# Mutating a minibinder against the Defence against restriction A C-terminal domain-containing protein

Target sequence: MIFVPLLHYFKCKNQYSGSEDGMRYLLSPGKRSVPDPDGGEGAQKEEAILTVDIWPDPWALDRTDPALRRKMVFPLTDEGRAAAAEYLSSAYSTDLALWKQRPSILDCEPWSPPPKGEDAESGESK

Starting binder: SSIIFSMIEILQDILNILEKAIEYIMEEMSKGGKKKEKKKVLKIYMKIRKKLERLIKRLMKKL

Predicted complex (target, then binder):
Amino acid sequence: MIFVPLLHYFKCKNQYSGSEDGMRYLLSPGKRSVPDPDGGEGAQKEEAILTVDIWPDPWALDRTDPALRRKMVFPLTDEGRAAAAEYLSSAYSTDLALWKQRPSILDCEPWSPPPKGEDAESGESK
Amino acid sequence: SSIIFSMIEILQDILNILEKAIEYIMEEMSKGGKKKEKKKVLKIYMKIRKKLERLIKRLMKKL
């Protein structure tokens, strides 16, 4: 079971950064605009959310290959927290080989964005 | 907010600072020179990161 703080921690606008055996994760409270079904056409309301980012060791999220990053958004409710915990547990158990790789820090380099957009045009080398 | 919340916020800030220190050492290693010493420092920082994560988790369970 991957540890997730209680809902109150996030309602106090705190982030949580943790890891489980090579799987790093960041839990971030926030808000988003969503359609308001009670407010007529085009009406919006704010929804409190919990964002989950997942990526492999050893580097920071923004220094990890974007293809290895995962993001999911949940409502900031008890049900949303439970769904986030399930998402974390499922990601961990489904891709154990990825998390267990744990390359030596001397055998891998952190990812860097393209210096001038060269890789943006050729970044489609999938 | 409790004192425990404030302690956790400070420890999360320390984790962020440690992350930046790791990046700096790694970049300095790619330039050459003192690679063995920088490697030892990186390994120590990675161990500290794990210990901080464990401490934060323990404090969180007391909330």

Every structure and binding effect described here is computed, not measured.

## Design 1

In the binder's first helix, E23 forms a salt bridge with target R63 but lies near the like-charged D62. In its second helix, K61 rests on target F3. Do E23→D and K61→M push predicted affinity up or down?

Neither, it seems. The shorter D23 loses the bridge and stays near D62, while M61 only grazes F3. Neither original contact looks essential.

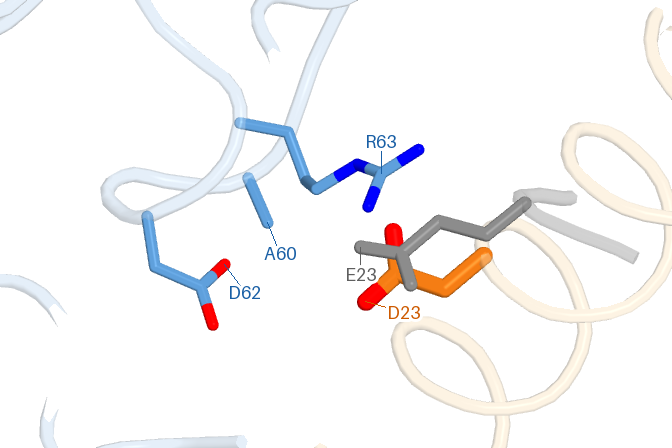
E23→D beside target A60, D62 and R63, with the old side chain gray, the new one orange and target residues blue. Each close-up shows one of several predicted models, with close polar atoms joined by dashes; the description keeps to bonds found in a majority of the models.

## Design 2

Binder L15, in the first helix, grazes target S17, and E23 pairs with target R63. What would you expect L15→Y and E23→Q to do to binding?

Probably nothing, by prediction. The binder shifts, Y15 settles against S17, and Q23 hydrogen-bonds to the backbone of target P58 and A60. These gains may simply offset the lost salt bridge.

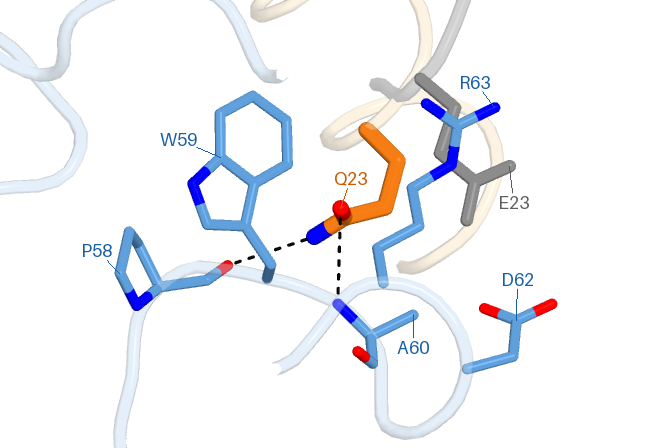
E23→Q with target P58, W59, A60, D62 and R63.

## Design 3

Binder K57, in the second helix, lies against target F3, and E23 bridges to target R63. Would E23→D with K57→W strengthen the modelled grip?

No, it weakens, and the binder cannot be placed reliably. Since D23 was tolerated earlier, suspicion falls on the bulky tryptophan.

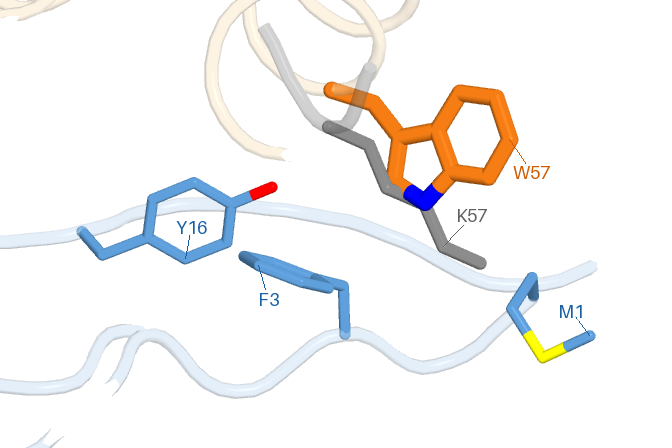
K57→W near target M1, F3 and Y16.

## Design 4

Binder E19, in the first helix, pairs with target R24 and hydrogen-bonds to the A60 backbone. Binder R49, in the second, sits against target R24, pairs with D57 and hydrogen-bonds to the P58 backbone. Would an E19→A, R49→K variant lose grip?

Yes, its grip is predicted to loosen, and its position becomes uncertain. Alanine cannot form a salt bridge and lysine offers fewer hydrogen bonds than arginine, so either could disrupt this polar network.

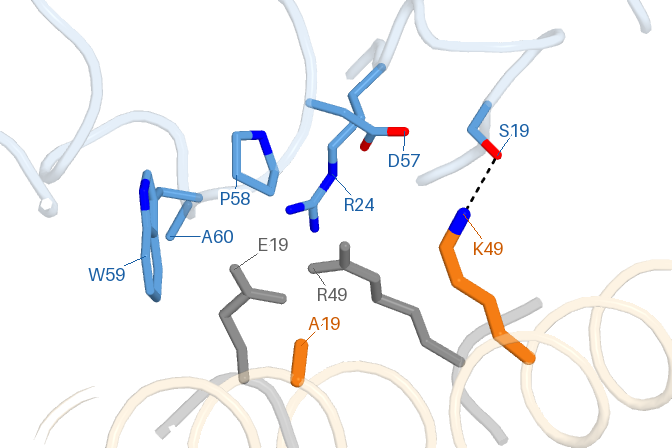
R49→K and E19→A among target S19, R24, D57, P58, W59 and A60.

## Design 5

Binder I22, in the first helix, touches target W59, while R49 engages target D57 and P58. Which way do I22→A and R49→M move affinity?

Down, in the prediction, with no dependable binding position. Alanine would cover less of the tryptophan, and methionine lacks arginine's charge and hydrogen-bond donors. Both could contribute.

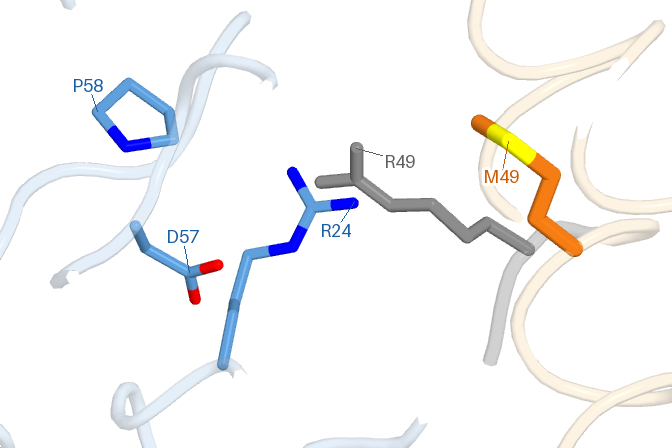
R49→M with target R24, D57 and P58.

## Design 6

Binder R49 reaches target D57 and P58, and K61 meets target F3. What, if anything, should R49→H and K61→L do to binding?

They are predicted to weaken it greatly, leaving the arrangement unresolved. Position 61 has already accepted a nonpolar residue, so the short, mostly uncharged histidine is the likelier cause.

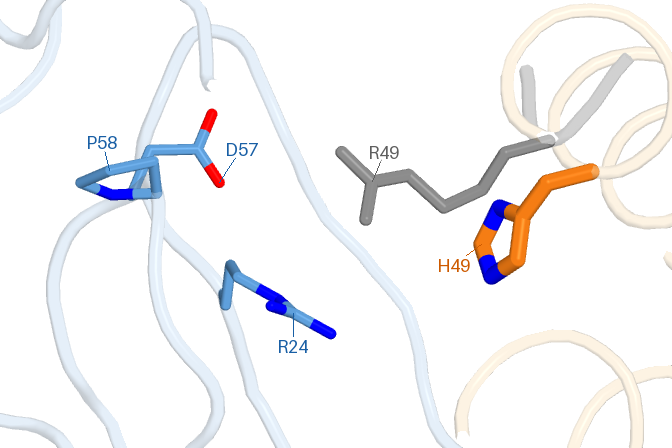
R49→H beside target R24, D57 and P58.

## Design 7

Binder I8, in the first helix, leans on target Y9, and K43, in the second, skims target I105. Would I8→Y and K43→E tighten the hold?

No, predicted binding stays roughly where it was. Y8 only brushes Y9, and E43 still skims I105. The charge reversal is probably tolerated because position 43 is peripheral.

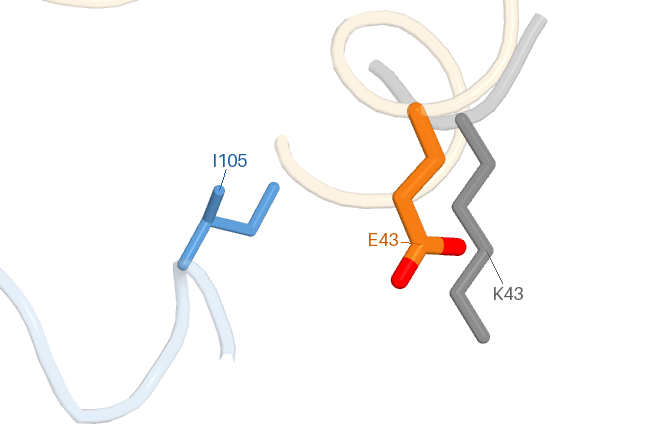
K43→E next to target I105.

## Design 8

Binder E27, in the first helix, pairs with target R63, and K39, in the second, contacts target L106. With E27→Q and K39→L, would the binder lose grip?

No, its computed grip is about the same. L39 keeps the L106 contact, while Q27 gives up its salt bridge. Binder R49 also loses its bridge to target D57, so that pairing alone may not explain arginine's value.

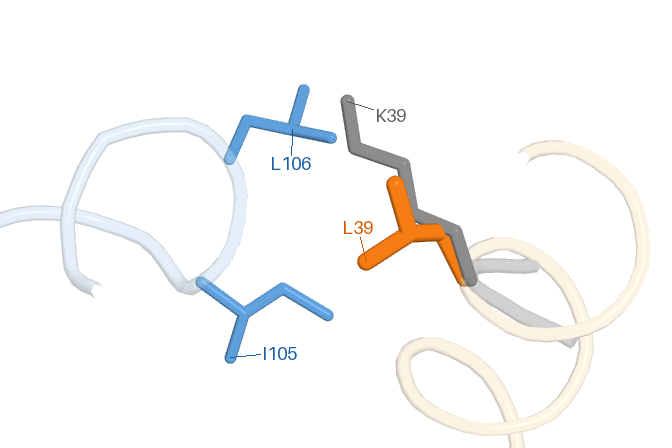
K39→L with target I105 and L106, the old binder overlaid on the new pose.

## Design 9

Binder E9, in the first helix, touches target N14, and K61 touches target F3. Do E9→D and K61→G raise or lower affinity?

They lower predicted affinity, and no trustworthy placement emerges. Aspartate and especially glycine suit helices less well than the residues they replace, which may matter more than the contacts.

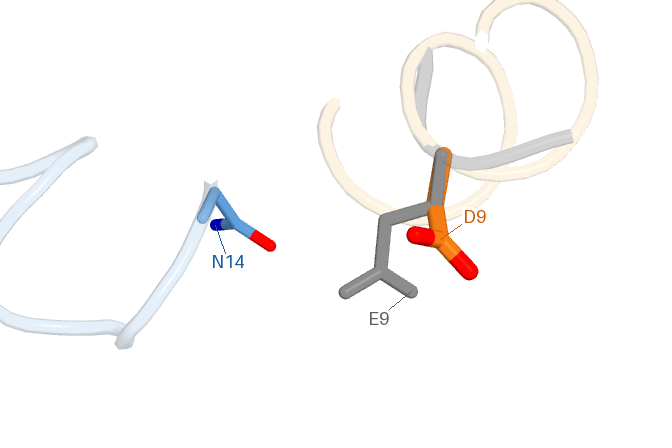
E9→D near target N14, the variant overlaid on the earlier design's pose.

## Design 10

Binder F5, early in the first helix, nestles against target H8, Y9 and C12, while R49 engages target D57 and P58. How would you expect F5→L and R49→K to affect binding?

They probably weaken it, according to a prediction that leaves the binder's position unclear. Leucine offers less surface than phenylalanine, but K49 has appeared in a weaker design before and could be responsible.

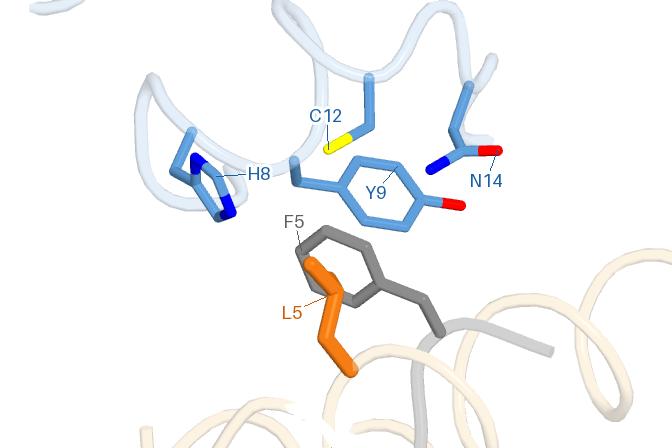
F5→L with target H8, Y9, C12 and N14.

## Design 11

Binder R49 pairs with target D57, and binder K57 rests on target F3. Would R49→D and K57→R strengthen the grip?

No, the predicted grip is far weaker, with no reliable fit. Aspartate would put a negative charge near target D57, a plausible source of repulsion, though R57 may contribute too.

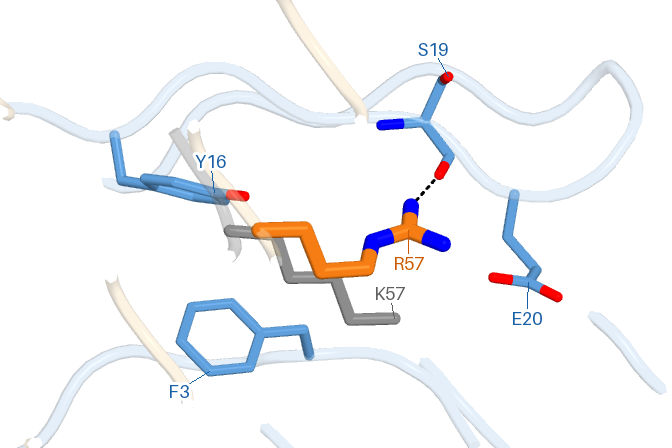
K57→R near target F3, Y16, S19 and E20.

## Design 12

Binder M26, in the first helix, spans target W59 and P110, and K57 meets target F3. Would a variant with M26→A and K57→F lose its hold?

Yes, its hold is expected to loosen, and its placement is doubtful. Alanine removes nonpolar surface, while phenylalanine may fit poorly where flexible lysine lay.

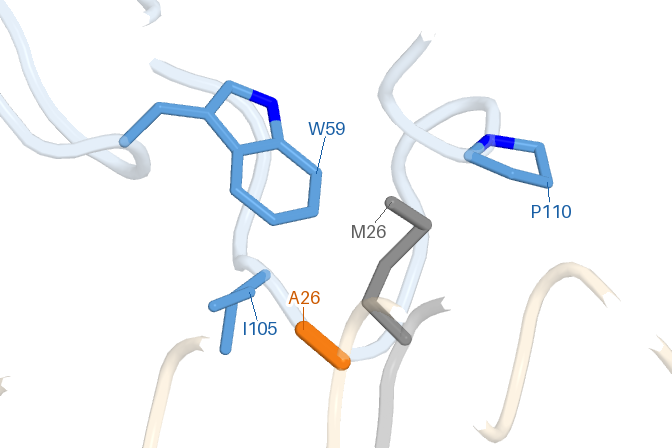
M26→A with target W59, I105 and P110.

## Design 13

In the binder's second helix, E53 touches target G18 and hydrogen-bonds to S19, while M60 sits among target F3, P5, Y9 and Y16. Do E53→F and M60→V send affinity up or down?

Up by a large margin, in the prediction, making this the best design so far. F53 spreads across target S17, G18, S19 and R24. V60 keeps methionine's partners, and binder L63 now reaches target Y9. Glycine leaves the target strand open to a flat ring, and compact valine may allow closer seating, but their contributions cannot be separated.

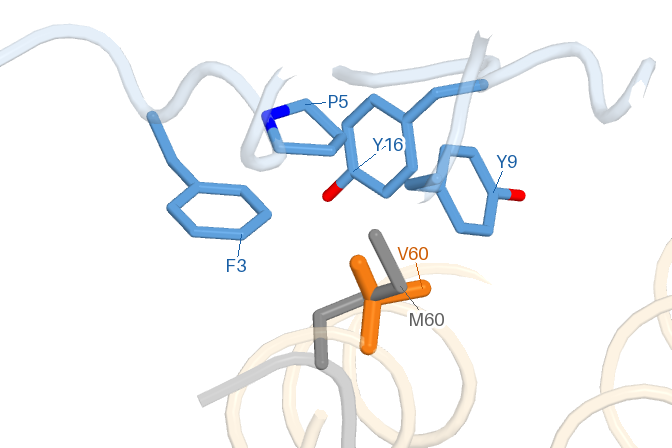
M60→V among target F3, P5, Y9 and Y16.

## Design 14

In the best design so far, now carrying F53 and V60, K39 contacts target L106 and V60 meets target F3, P5, Y9 and Y16. What would K39→N and V60→L do to binding?

Probably weaken it, the modelling suggests. N39 still touches L106, but L60 loses Y9, and binder I22 leaves target W59. Leucine's shape may seat the helices less well, although asparagine is not ruled out.

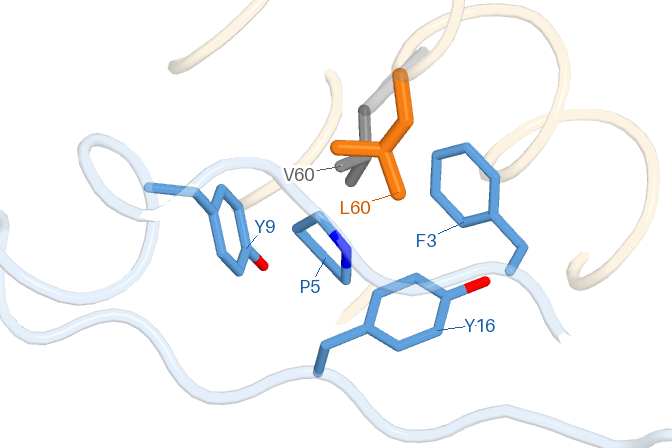
V60→L among target F3, P5, Y9 and Y16.

## Design 15

Binder L18, in the first helix, has no steady target contact, and I56, in the second, lies on target Y16. Would L18→V and I56→V strengthen the grip?

Yes, predicted binding strengthens, and this becomes the best design so far. V18 stays clear of the target and V56 keeps Y16. Binder E19 and E23 gain hydrogen bonds to the target A60 backbone, and E23 moves away from D62. Smaller side chains may let the helices settle differently.

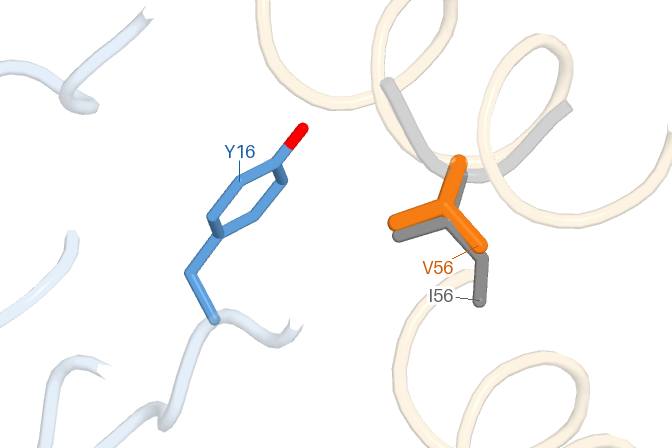
I56→V against target Y16.

## Design 16

With V18 and V56 carried forward, binder N16 in the first helix and K35 in the second have no steady target contacts. Would N16→Q and K35→R cost any grip?

Yes, the modelled grip loosens sharply. Q16 still has no steady partner, and R35 just brushes target L106. Binder E19 loses target A60, I22 loses W59, and E23 again nears D62. The mutated residues' own contacts do not explain so large a drop.

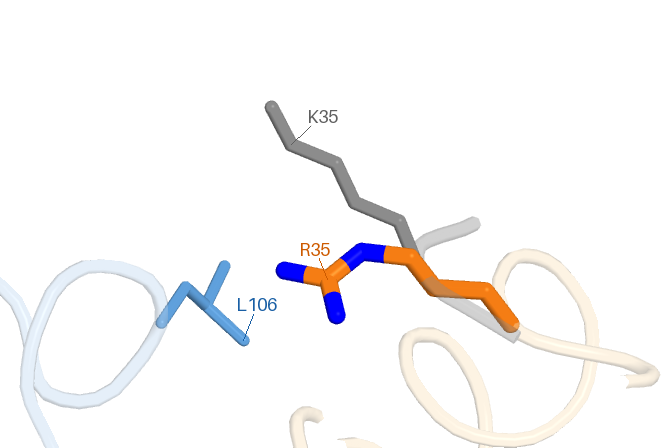
K35→R near target L106, the old binder overlaid on the new pose.

## Design 17

Binder M46, in the second helix, lies against target D57 and P58, and binder K57 against target F3. Do M46→T and K57→M move affinity up or down?

Far down, by prediction, and the binder finds no convincing position. Threonine is shorter and less suited to helices, while M57 removes a charge. Either could be responsible.

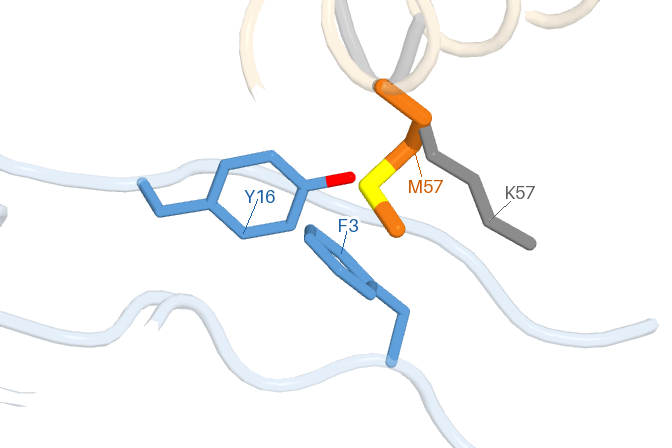
K57→M near target F3 and Y16, the variant overlaid on the earlier design's pose.

## Design 18

Binder F5 touches target Y9, C12 and N14, and F53 covers target S17, G18, S19 and R24. What would you expect from F5→H and F53→I?

Weaker binding is predicted. H5 merely skims N14, I53 keeps only G18, and binder R49 loses its hydrogen bond to target P58. Both sites appear to benefit from a broad, nonpolar ring.

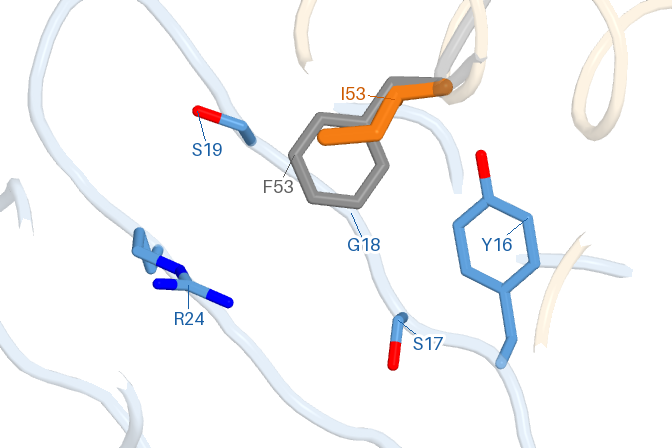
F53→I with target Y16, S17, G18, S19 and R24.

## The best design overall

Design 15 is the best, carrying L18→V, E53→F, I56→V and M60→V. It is predicted to bind far better than the starting binder, with a confidently modelled interface.

Final binder: SSIIFSMIEILQDILNIVEKAIEYIMEEMSKGGKKKEKKKVLKIYMKIRKKLFRLVKRLVKKL

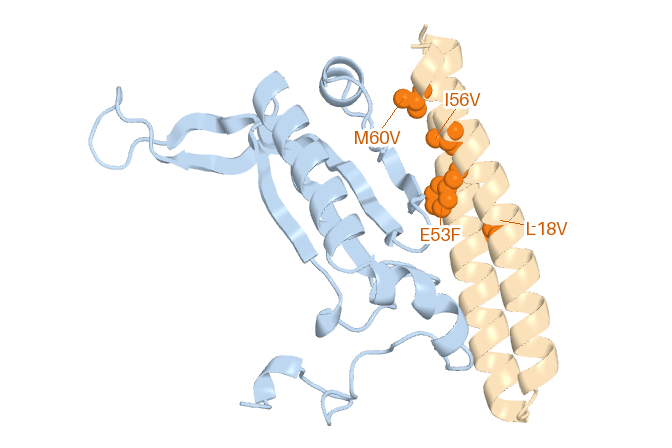
The final complex, with the target pale blue, the binder pale orange and side chains that differ from the start as orange spheres.

## What this target wants from a binder

Because mutations came in pairs, preferences at single positions are inferences. The predictions favor phenylalanine at binder position 53, over the target's S17–S19 strand, and at 5, beside target Y9 and C12. They favor compact valines at 56 and 60, against the patch formed by target F3, P5, Y9 and Y16, and at 18, away from the interface.

Around target D57–A60, they favor nonpolar I22, M26 and M46 in the binder, with E19 and R49 supplying salt bridges and backbone hydrogen bonds. Every design that replaced binder R49 or K57 is predicted to bind less well, so both are worth keeping. Positions 8, 15, 23, 27 and 43 look more forgiving.

The predictions argue against shrinking the side chains that meet target W59 and P58, swapping out either phenylalanine, or placing glycine in a helix. Even conservative mutations outside the interface can carry a large predicted cost.